Design review of a nanobody against a HicB family antitoxin

The starting design was a 113-residue nanobody that sat across helices, strands and loops of its target, a bacterial HicB family antitoxin from a type II toxin-antitoxin system. All structures and binding outcomes described here were computed, not measured.

Target sequence: MLGYKGYIARVEYDDSVGLLHASVVNSGPYPIANCEAEDVHTLREEFRISIDDYLASCAEDGVEPQKPFSGDLNVHIGPELHHRITVSAAAEGMSVNSWVARALQNHVG

Starting design: QVQLQESGGGLVQAGGSLRLSCAASGNIDSFYQMGWYRQAPGKEREFVAAINRRGGTDYADSVKGRFTISRDNAKNTVYLQMNSLKPEDTAVYYCASLPREYWGQGTQVTVSS

Modelled complex:
């Protein structure tokens, strides 16, 4: 697994051709960078170059890059917990989103 | 403005092969990534394969080992070799660029059982 500027790539070895492959897994529905190399050192370099190339292209085009962490989260918490957090947020004059974000922030520090 | 033109679609029997081409017009100096996407009737468009300008490739799990994307930089053309075709591969196939999005009009691929 490789990381650069918040982007994370899964690394797989293709035994049939003797190459390592890296594909970004945290940039949305499309892979924004992918590369291959014979060793991890070279693969890491190619990964960094590919990410920087992607970001430069976005800047030139005026397009917002796909973010490695969107800040959006879809969870299934069940109806009882959903009710309880809705009541708690309302009691504090907060949206459910804001209440949950604060709770998570307090937990992770 | 760049236009993308797909070709090579058609009707083929299950287990058969097709090769799609995507030719770009205009000045394509800086496309970071070219890709293939497909849309079956009543379904959302889905990712199939991508190739970046450094040659790295990626594939949807449903097509890995059967499809191969390639690029001929001299011709500004991207190819999708589709082998071992299944009825589930029936869709309109689109070529697209990223991050600046240009989309082709699509080419129909129909795989009969």
């Amino acid at each position: 697994m490789l990381g650069y500027k918040g982007y994370i790539a899964r690394v797989e070895y293709d035994d049939s051709v003797g190459l390592l492959h890296a594909s970004v897994v945290n940039s949305g529905p499309y892979p924004i960078a992918n590369c291959e190399a014979e060793d991890v050192h070279t693969l890491r370099e190619e990964f960094r170059i590919s990410i920087d190339d992607y970001l430069a292209s976005c800047a030139e085009d005026g397009v917002e890059p796909q973010k490695p962490f969107s800040g959006d989260l879809n969870v299934h918490i069940g109806p009882e917990l959903h009710h309880r957090i809705t009541v708690s947020a309302a009691a504090e004059g907060m949206s459910v989103n804001s209440w949950v974000a604060r709770a998570l922030q307090n937990h992770v520090g | 403005q760049v236009q993308l033109q797909e070709s090579g679609g058609g009707l083929v029997q299950a287990g058969g092969s097709l090769r799609l081409s995507c030719a770009a017009s205009g000045n394509i100096d800086s496309f970071y990534q070219m890709g293939w996407y497909r849309q079956a009737p009543g379904k959302e468009r889905e990712f199939v394969a991508a190739i970046n300008r450094r040659g790295g490739t990626d594939y949807a799990d449903s097509v890995k080992g059967r499809f191969t994307i390639s690029r001929d930089n001299a011709k500004n053309t991207v190819y999708l070799q589709m082998n071992s075709l299944k009825p589930e591969d029936t869709a309109v196939y689109y070529c697209a660029s990223l991050p600046r999005e240009y989309w082709g009009q699509g080419t129909q691929v129909t795989v009969s059982s």

Numbering is sequential along each chain, with no antibody scheme applied. In the binder's CDR1, Y32 and Q33 hydrogen-bonded to the target backbone at I32 and P31. In CDR2, N52, T57 and D58 gathered around target N34, while R53 and R54 formed salt bridges with target D53 and E46, respectively. Framework F47 and CDR3 L98 rested against target Y30. Binder P99 lay on target S57, C58 and V63, and the backbone of binder R100 bonded to target D61.

1. The first candidate, D58K with P99M, was far inferior to the starting design by the score. It had no reliable pose, so its contacts were unknown. The edits replaced an acid bonded to target S23 and a rigid ring seated on the target's helix, and either could have been responsible.

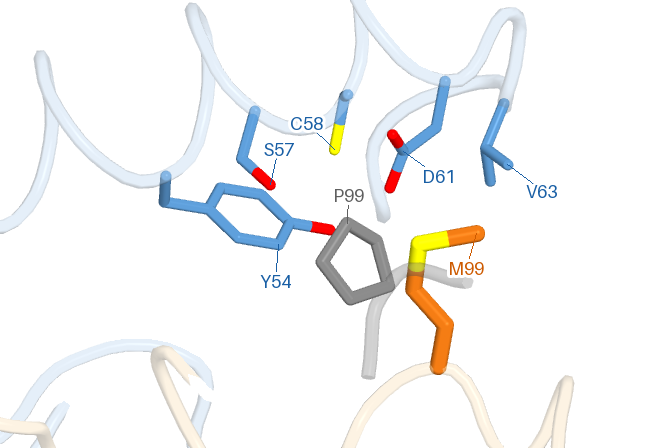
P99M, laid onto the earlier pose near target Y54, S57, C58, D61 and V63, with the old side chain gray, the new one orange and target residues blue. These views use one predicted model apiece and draw its polar contacts as dashes; the text counts only contacts that most of the models share.

2. Combining R53G with G56L gave a far inferior score, and the binder could not be placed with confidence. Glycine could not keep the salt bridge to target D53, and leucine added bulk where the binder had only grazed target N34. Both were plausible costs.

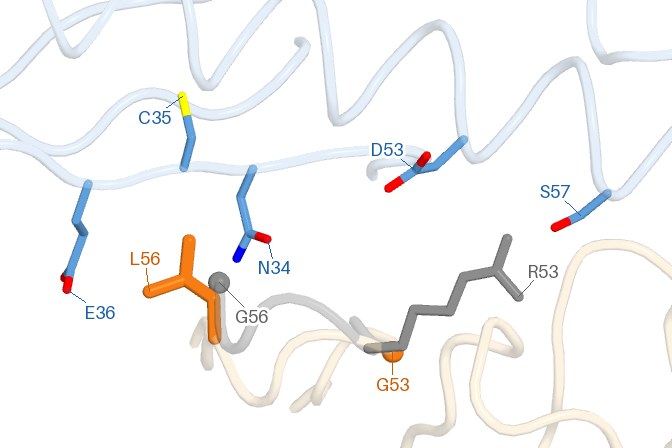
R53G and G56L, with target N34, C35, E36, D53 and S57.

3. P99K alone was inferior by the score. Proline had offered a compact, nonpolar surface to target S57, C58 and V63. A flexible, charged lysine probably suited that patch less well, though the pose was too uncertain to show how.

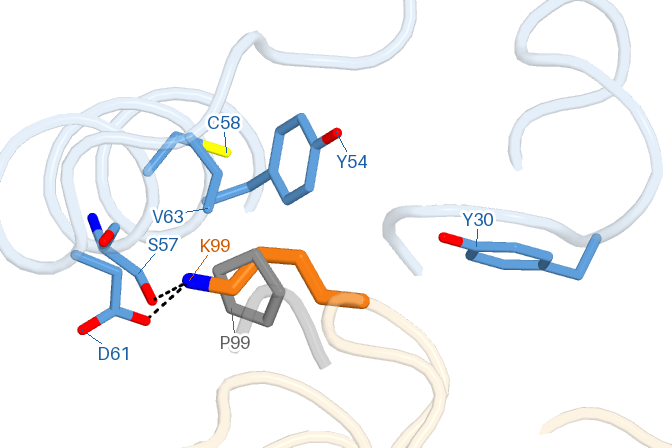
P99K beside target Y54, S57, C58 and V63.

4. The candidate carrying N52K and R53L was inferior by the score and lacked a dependable pose. It gave up an amide bonded to target N34 and the charge paired with target D53, so poorer polar matching was a likely cause.

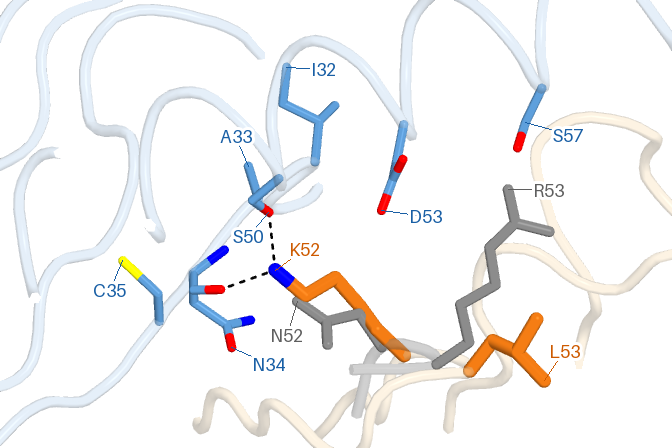
N52K and R53L near target I32, N34, D53 and S57.

5. D58W left the score about level and was not kept. Tryptophan traded the hydrogen bond to target S23 for broad contact with target H21, S23, P31 and N34. Binder R53 gained a salt bridge to target E60, while binder F47 left target Y30. These changes may have cancelled out.

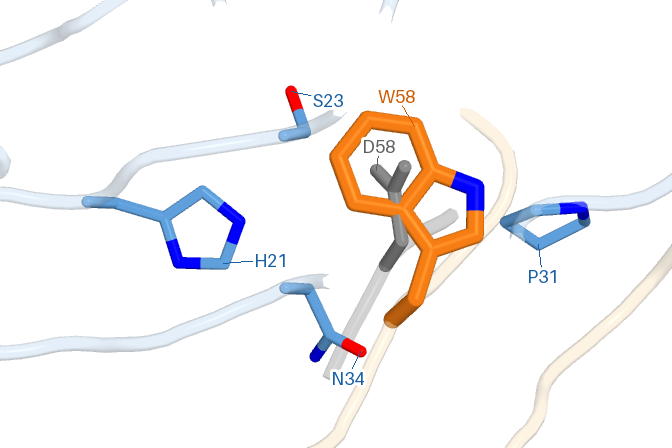
D58W with target H21, S23, P31 and N34.

6. Y32K with N52L scored about the same as the start, which remained the best design so far. The pose shifted: lysine paired with target E46, and leucine lay across target H21, N34, C35 and E36. The new contacts perhaps offset the salt bridges lost by binder R53 and R54.

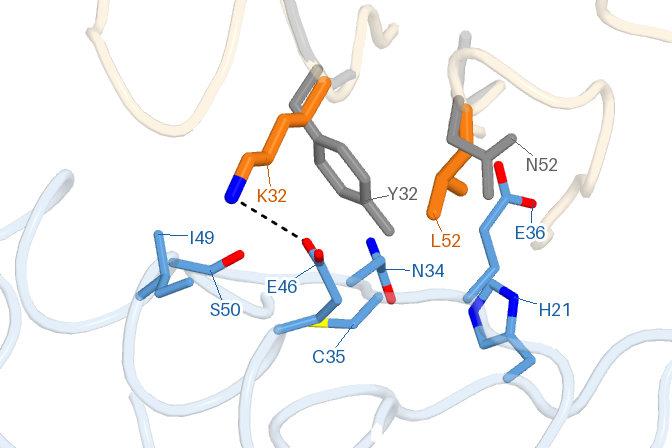
Y32K and N52L near target H21, N34, E36 and E46, with the old binder laid onto the new pose.

7. G56S and L98A together made little difference to the score and were not carried forward. Serine made fuller contact with target N34, and alanine still reached target Y30, suggesting that leucine's bulk was dispensable. Binder R54 lost contact with target I49, and binder D58 with target N34.

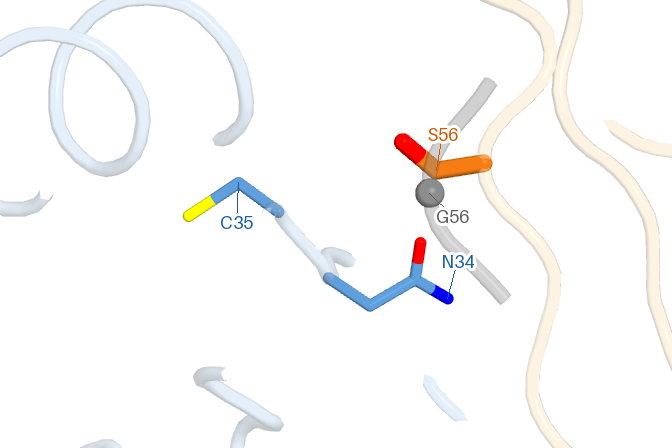
G56S beside target N34 and C35.

8. Y32N with R100K was superior by the score and became the best design so far. Where tyrosine had lain against the target's helix, asparagine hydrogen-bonded to target D53 and S57. Lysine kept arginine's contacts with target D61. Binder R53 also gained a bond to target S57, and binder D61 a salt bridge to target R10. A small amide may have suited this polar helix face, but neither edit was tested alone.

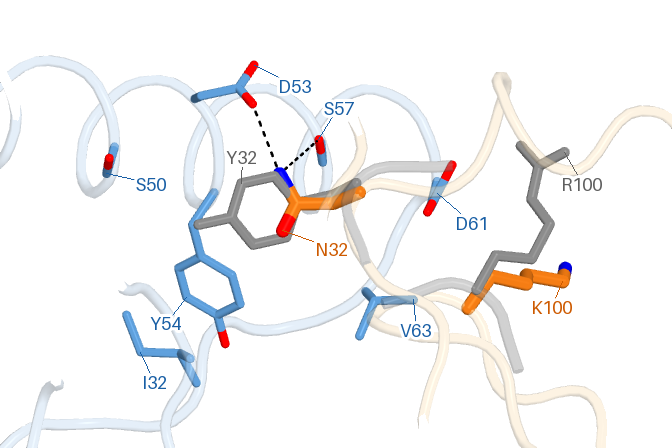
Y32N and R100K with target D53, Y54, S57 and D61.

9. Adding D58G produced a superior score, and the edit was carried forward. Glycine only brushed target H21, S23 and N34, but binder T57 gained a hydrogen bond to target E36 and binder R54 regained target I49. Binder N32 exchanged its bond to target S57 for contact with target Y54. Removing aspartate may have let CDR2 settle differently, although simple crowding seemed unlikely because tryptophan had been tolerated.

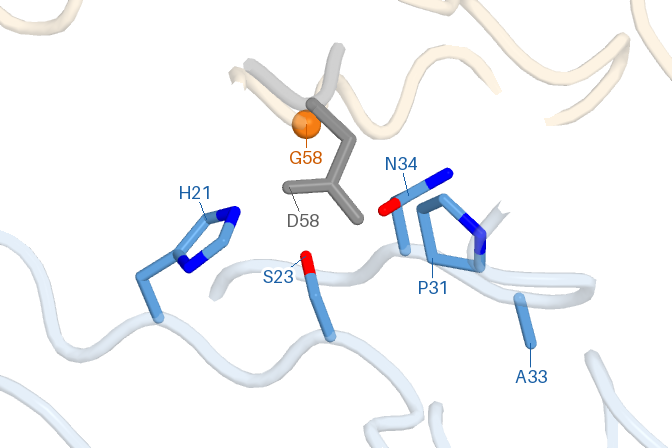
D58G near target H21, S23, P31 and N34.

10. K100P was far inferior to the best design so far by the score. The residue moved from target D61 to target Y30, binder P99 lost target S57, and binder E101 came close to the like-charged target D61. A second consecutive proline probably bent CDR3 unfavorably.

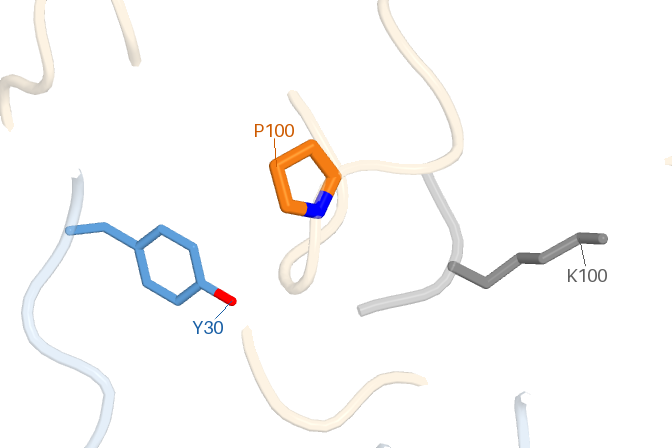
K100P and target Y30, with the old binder laid onto the new pose.

11. With N32R and E101N, the score was far inferior. Arginine reached target S57 and E60 but gave up asparagine's bond to target D53. Binder N52 and R53 lost their bonds to target N34 and S57, though the former found target S50. Binder position 101 made no lasting contact in either form.

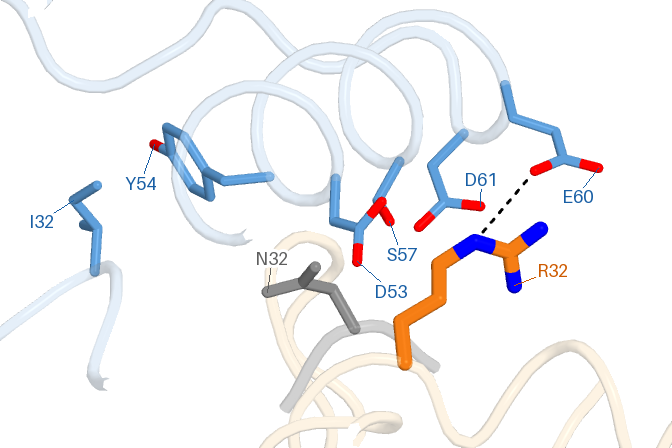
N32R with target D53, Y54, S57 and E60.

12. N52Y plus G58L proved inferior by the score. Tyrosine touched target N34 without asparagine's hydrogen bond, and leucine found no stable partner. The pose shifted and binder F47 left target Y30 and P31, suggesting that the larger pair disturbed how the framework sat.

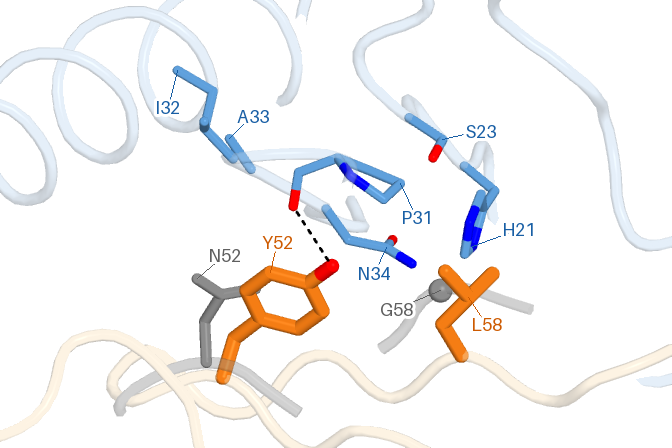
N52Y and G58L near target H21, S23, P31 and N34.

13. N32R on its own was far inferior by the score. Arginine paired with target D61 in place of asparagine's contacts with target D53, Y54 and S57. Binder N52 and R53 again lost their bonds to target N34 and S57, and binder D29 approached the like-charged target E60. The new salt bridge apparently did not repay the disruption around it.

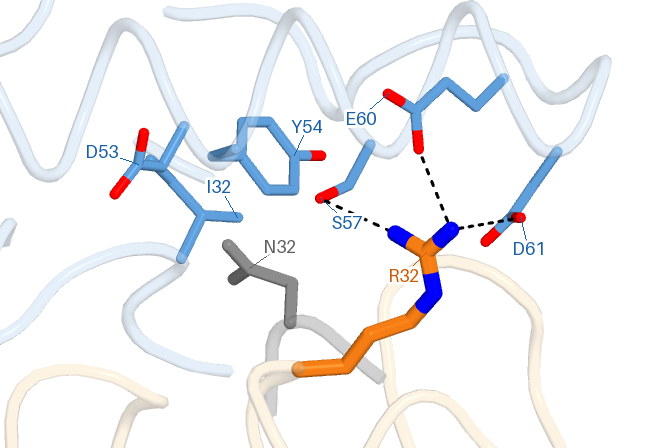
N32R with target D53, S57, E60 and D61.

14. The P99I candidate was far inferior by the score. Isoleucine kept proline's partners and added target Y54, so its own contacts did not explain the result. Binder Q33 moved its hydrogen bond from the backbone of target P31 to that of target I32, and binder Y37 left target Y30. Proline may have mattered for holding the loop's shape.

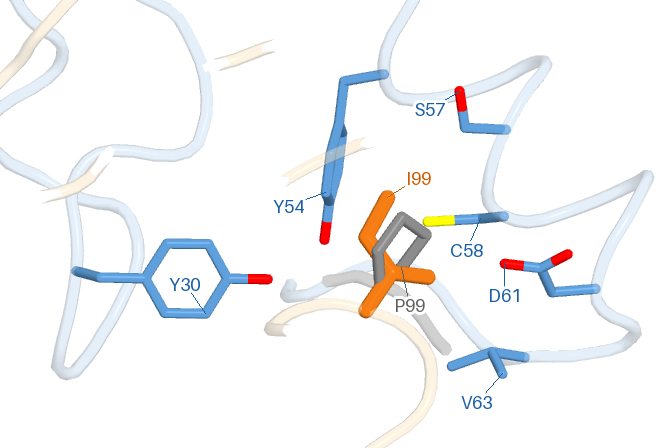
P99I beside target Y54, S57, C58 and V63.

15. L98N with K100R was superior by the score, and both edits were kept. Asparagine stayed against target Y30, while the restored arginine touched target D61 and bonded to it through the backbone. Binder Q33 gained contact with target Y30, and binder R54 with target D53. The fit seemed closer, but the benefit could not be assigned to one edit.

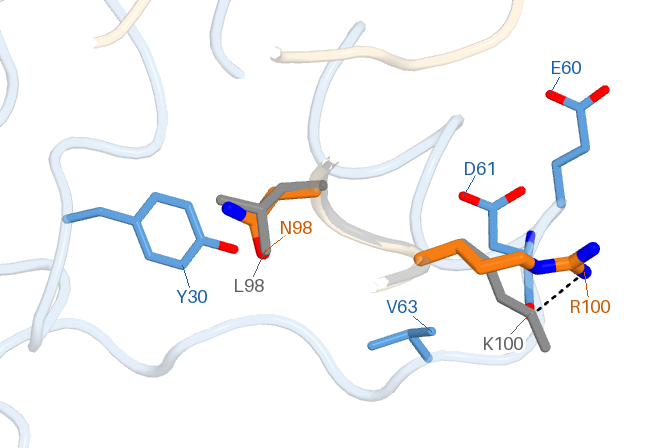
L98N and K100R with target Y30, E60, D61 and V63.

16. Q33W and G58Q made a far inferior candidate by the score, with no trustworthy pose. Binder Q33 had touched target Y30 and bonded to the backbone of target P31. Tryptophan may have fitted that site poorly, and the second edit may have undone glycine's benefit.

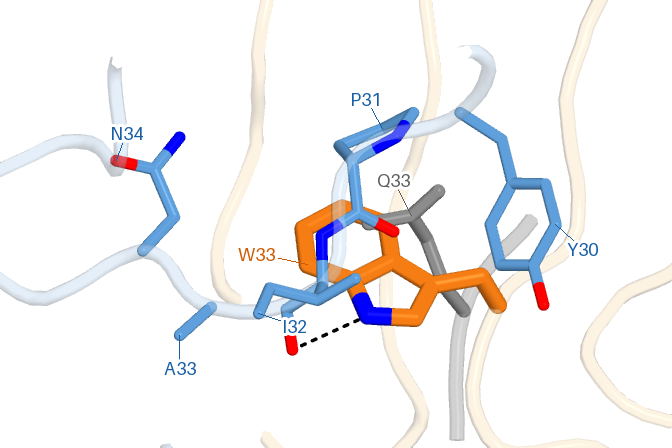
Q33W near target Y30, P31, I32 and N34.

17. Pairing R54E with R100G yielded a far inferior score and left the pose unresolved. Glutamate would be expected to repel target E46, the former salt-bridge partner. Glycine removed the side chain beside target D61 and may also have loosened CDR3.

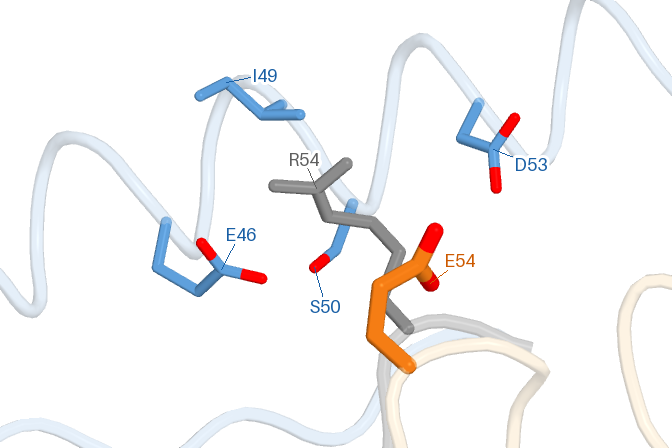
R54E, laid onto the earlier pose near target E46, I49, S50 and D53.

18. R53N with T57N was far inferior by the score. Asparagine could not reproduce arginine's salt bridge to target D53. Binder T57 had bonded to target H21 through its backbone, and without a credible pose the effect of changing its side chain remained unclear.

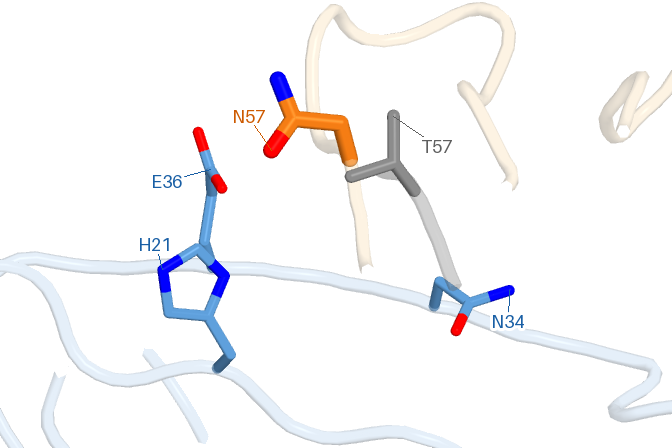
T57N beside target H21, N34 and E36.

19. For N32L with R100N, the score was far inferior and the placement uncertain. Leucine had no polar group to bond with target D53, and asparagine lacked arginine's reach and charge beside target D61. Either loss could have contributed.

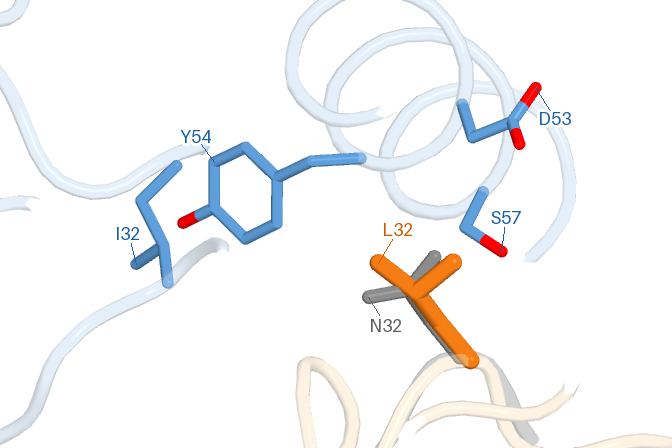
N32L with target I32, D53, Y54 and S57.

The best design overall was candidate 15, which was far superior to the start by the score and had a confidently predicted interface. It carried Y32N, D58G and L98N, with binder position 100 back at its original arginine.

Final design: QVQLQESGGGLVQAGGSLRLSCAASGNIDSFNQMGWYRQAPGKEREFVAAINRRGGTGYADSVKGRFTISRDNAKNTVYLQMNSLKPEDTAVYYCASNPREYWGQGTQVTVSS

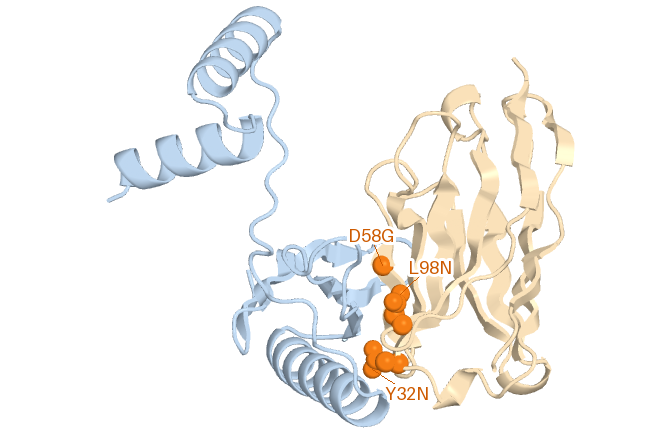
The final complex, with the target pale blue, the binder pale orange and the side chains that differ from the start as orange spheres.

The predictions favored a binder that met the target's acidic helical surface with well-placed polar groups: a short amide at binder position 32 and arginine at 53 for target D53, and arginines at binder positions 54 and 100 for target E46 and D61. Binder N52 and the backbone of T57 held the target's strands, while binder Q33, Y37, F47 and N98 surrounded target Y30. Proline was preferred at binder position 99 and glycine at 58. Those two preferences rested on single edits, whereas most others came from paired edits or contacts alone and were less certain.

On the binder, the predictions argued against arginine at 32, lysine or isoleucine at 99, and proline at 100. Pairs that removed R53 or R54, or put tryptophan at 33, also fared poorly. An added salt bridge or hydrophobic contact tended not to improve predicted binding when the neighboring hydrogen bonds were lost with it.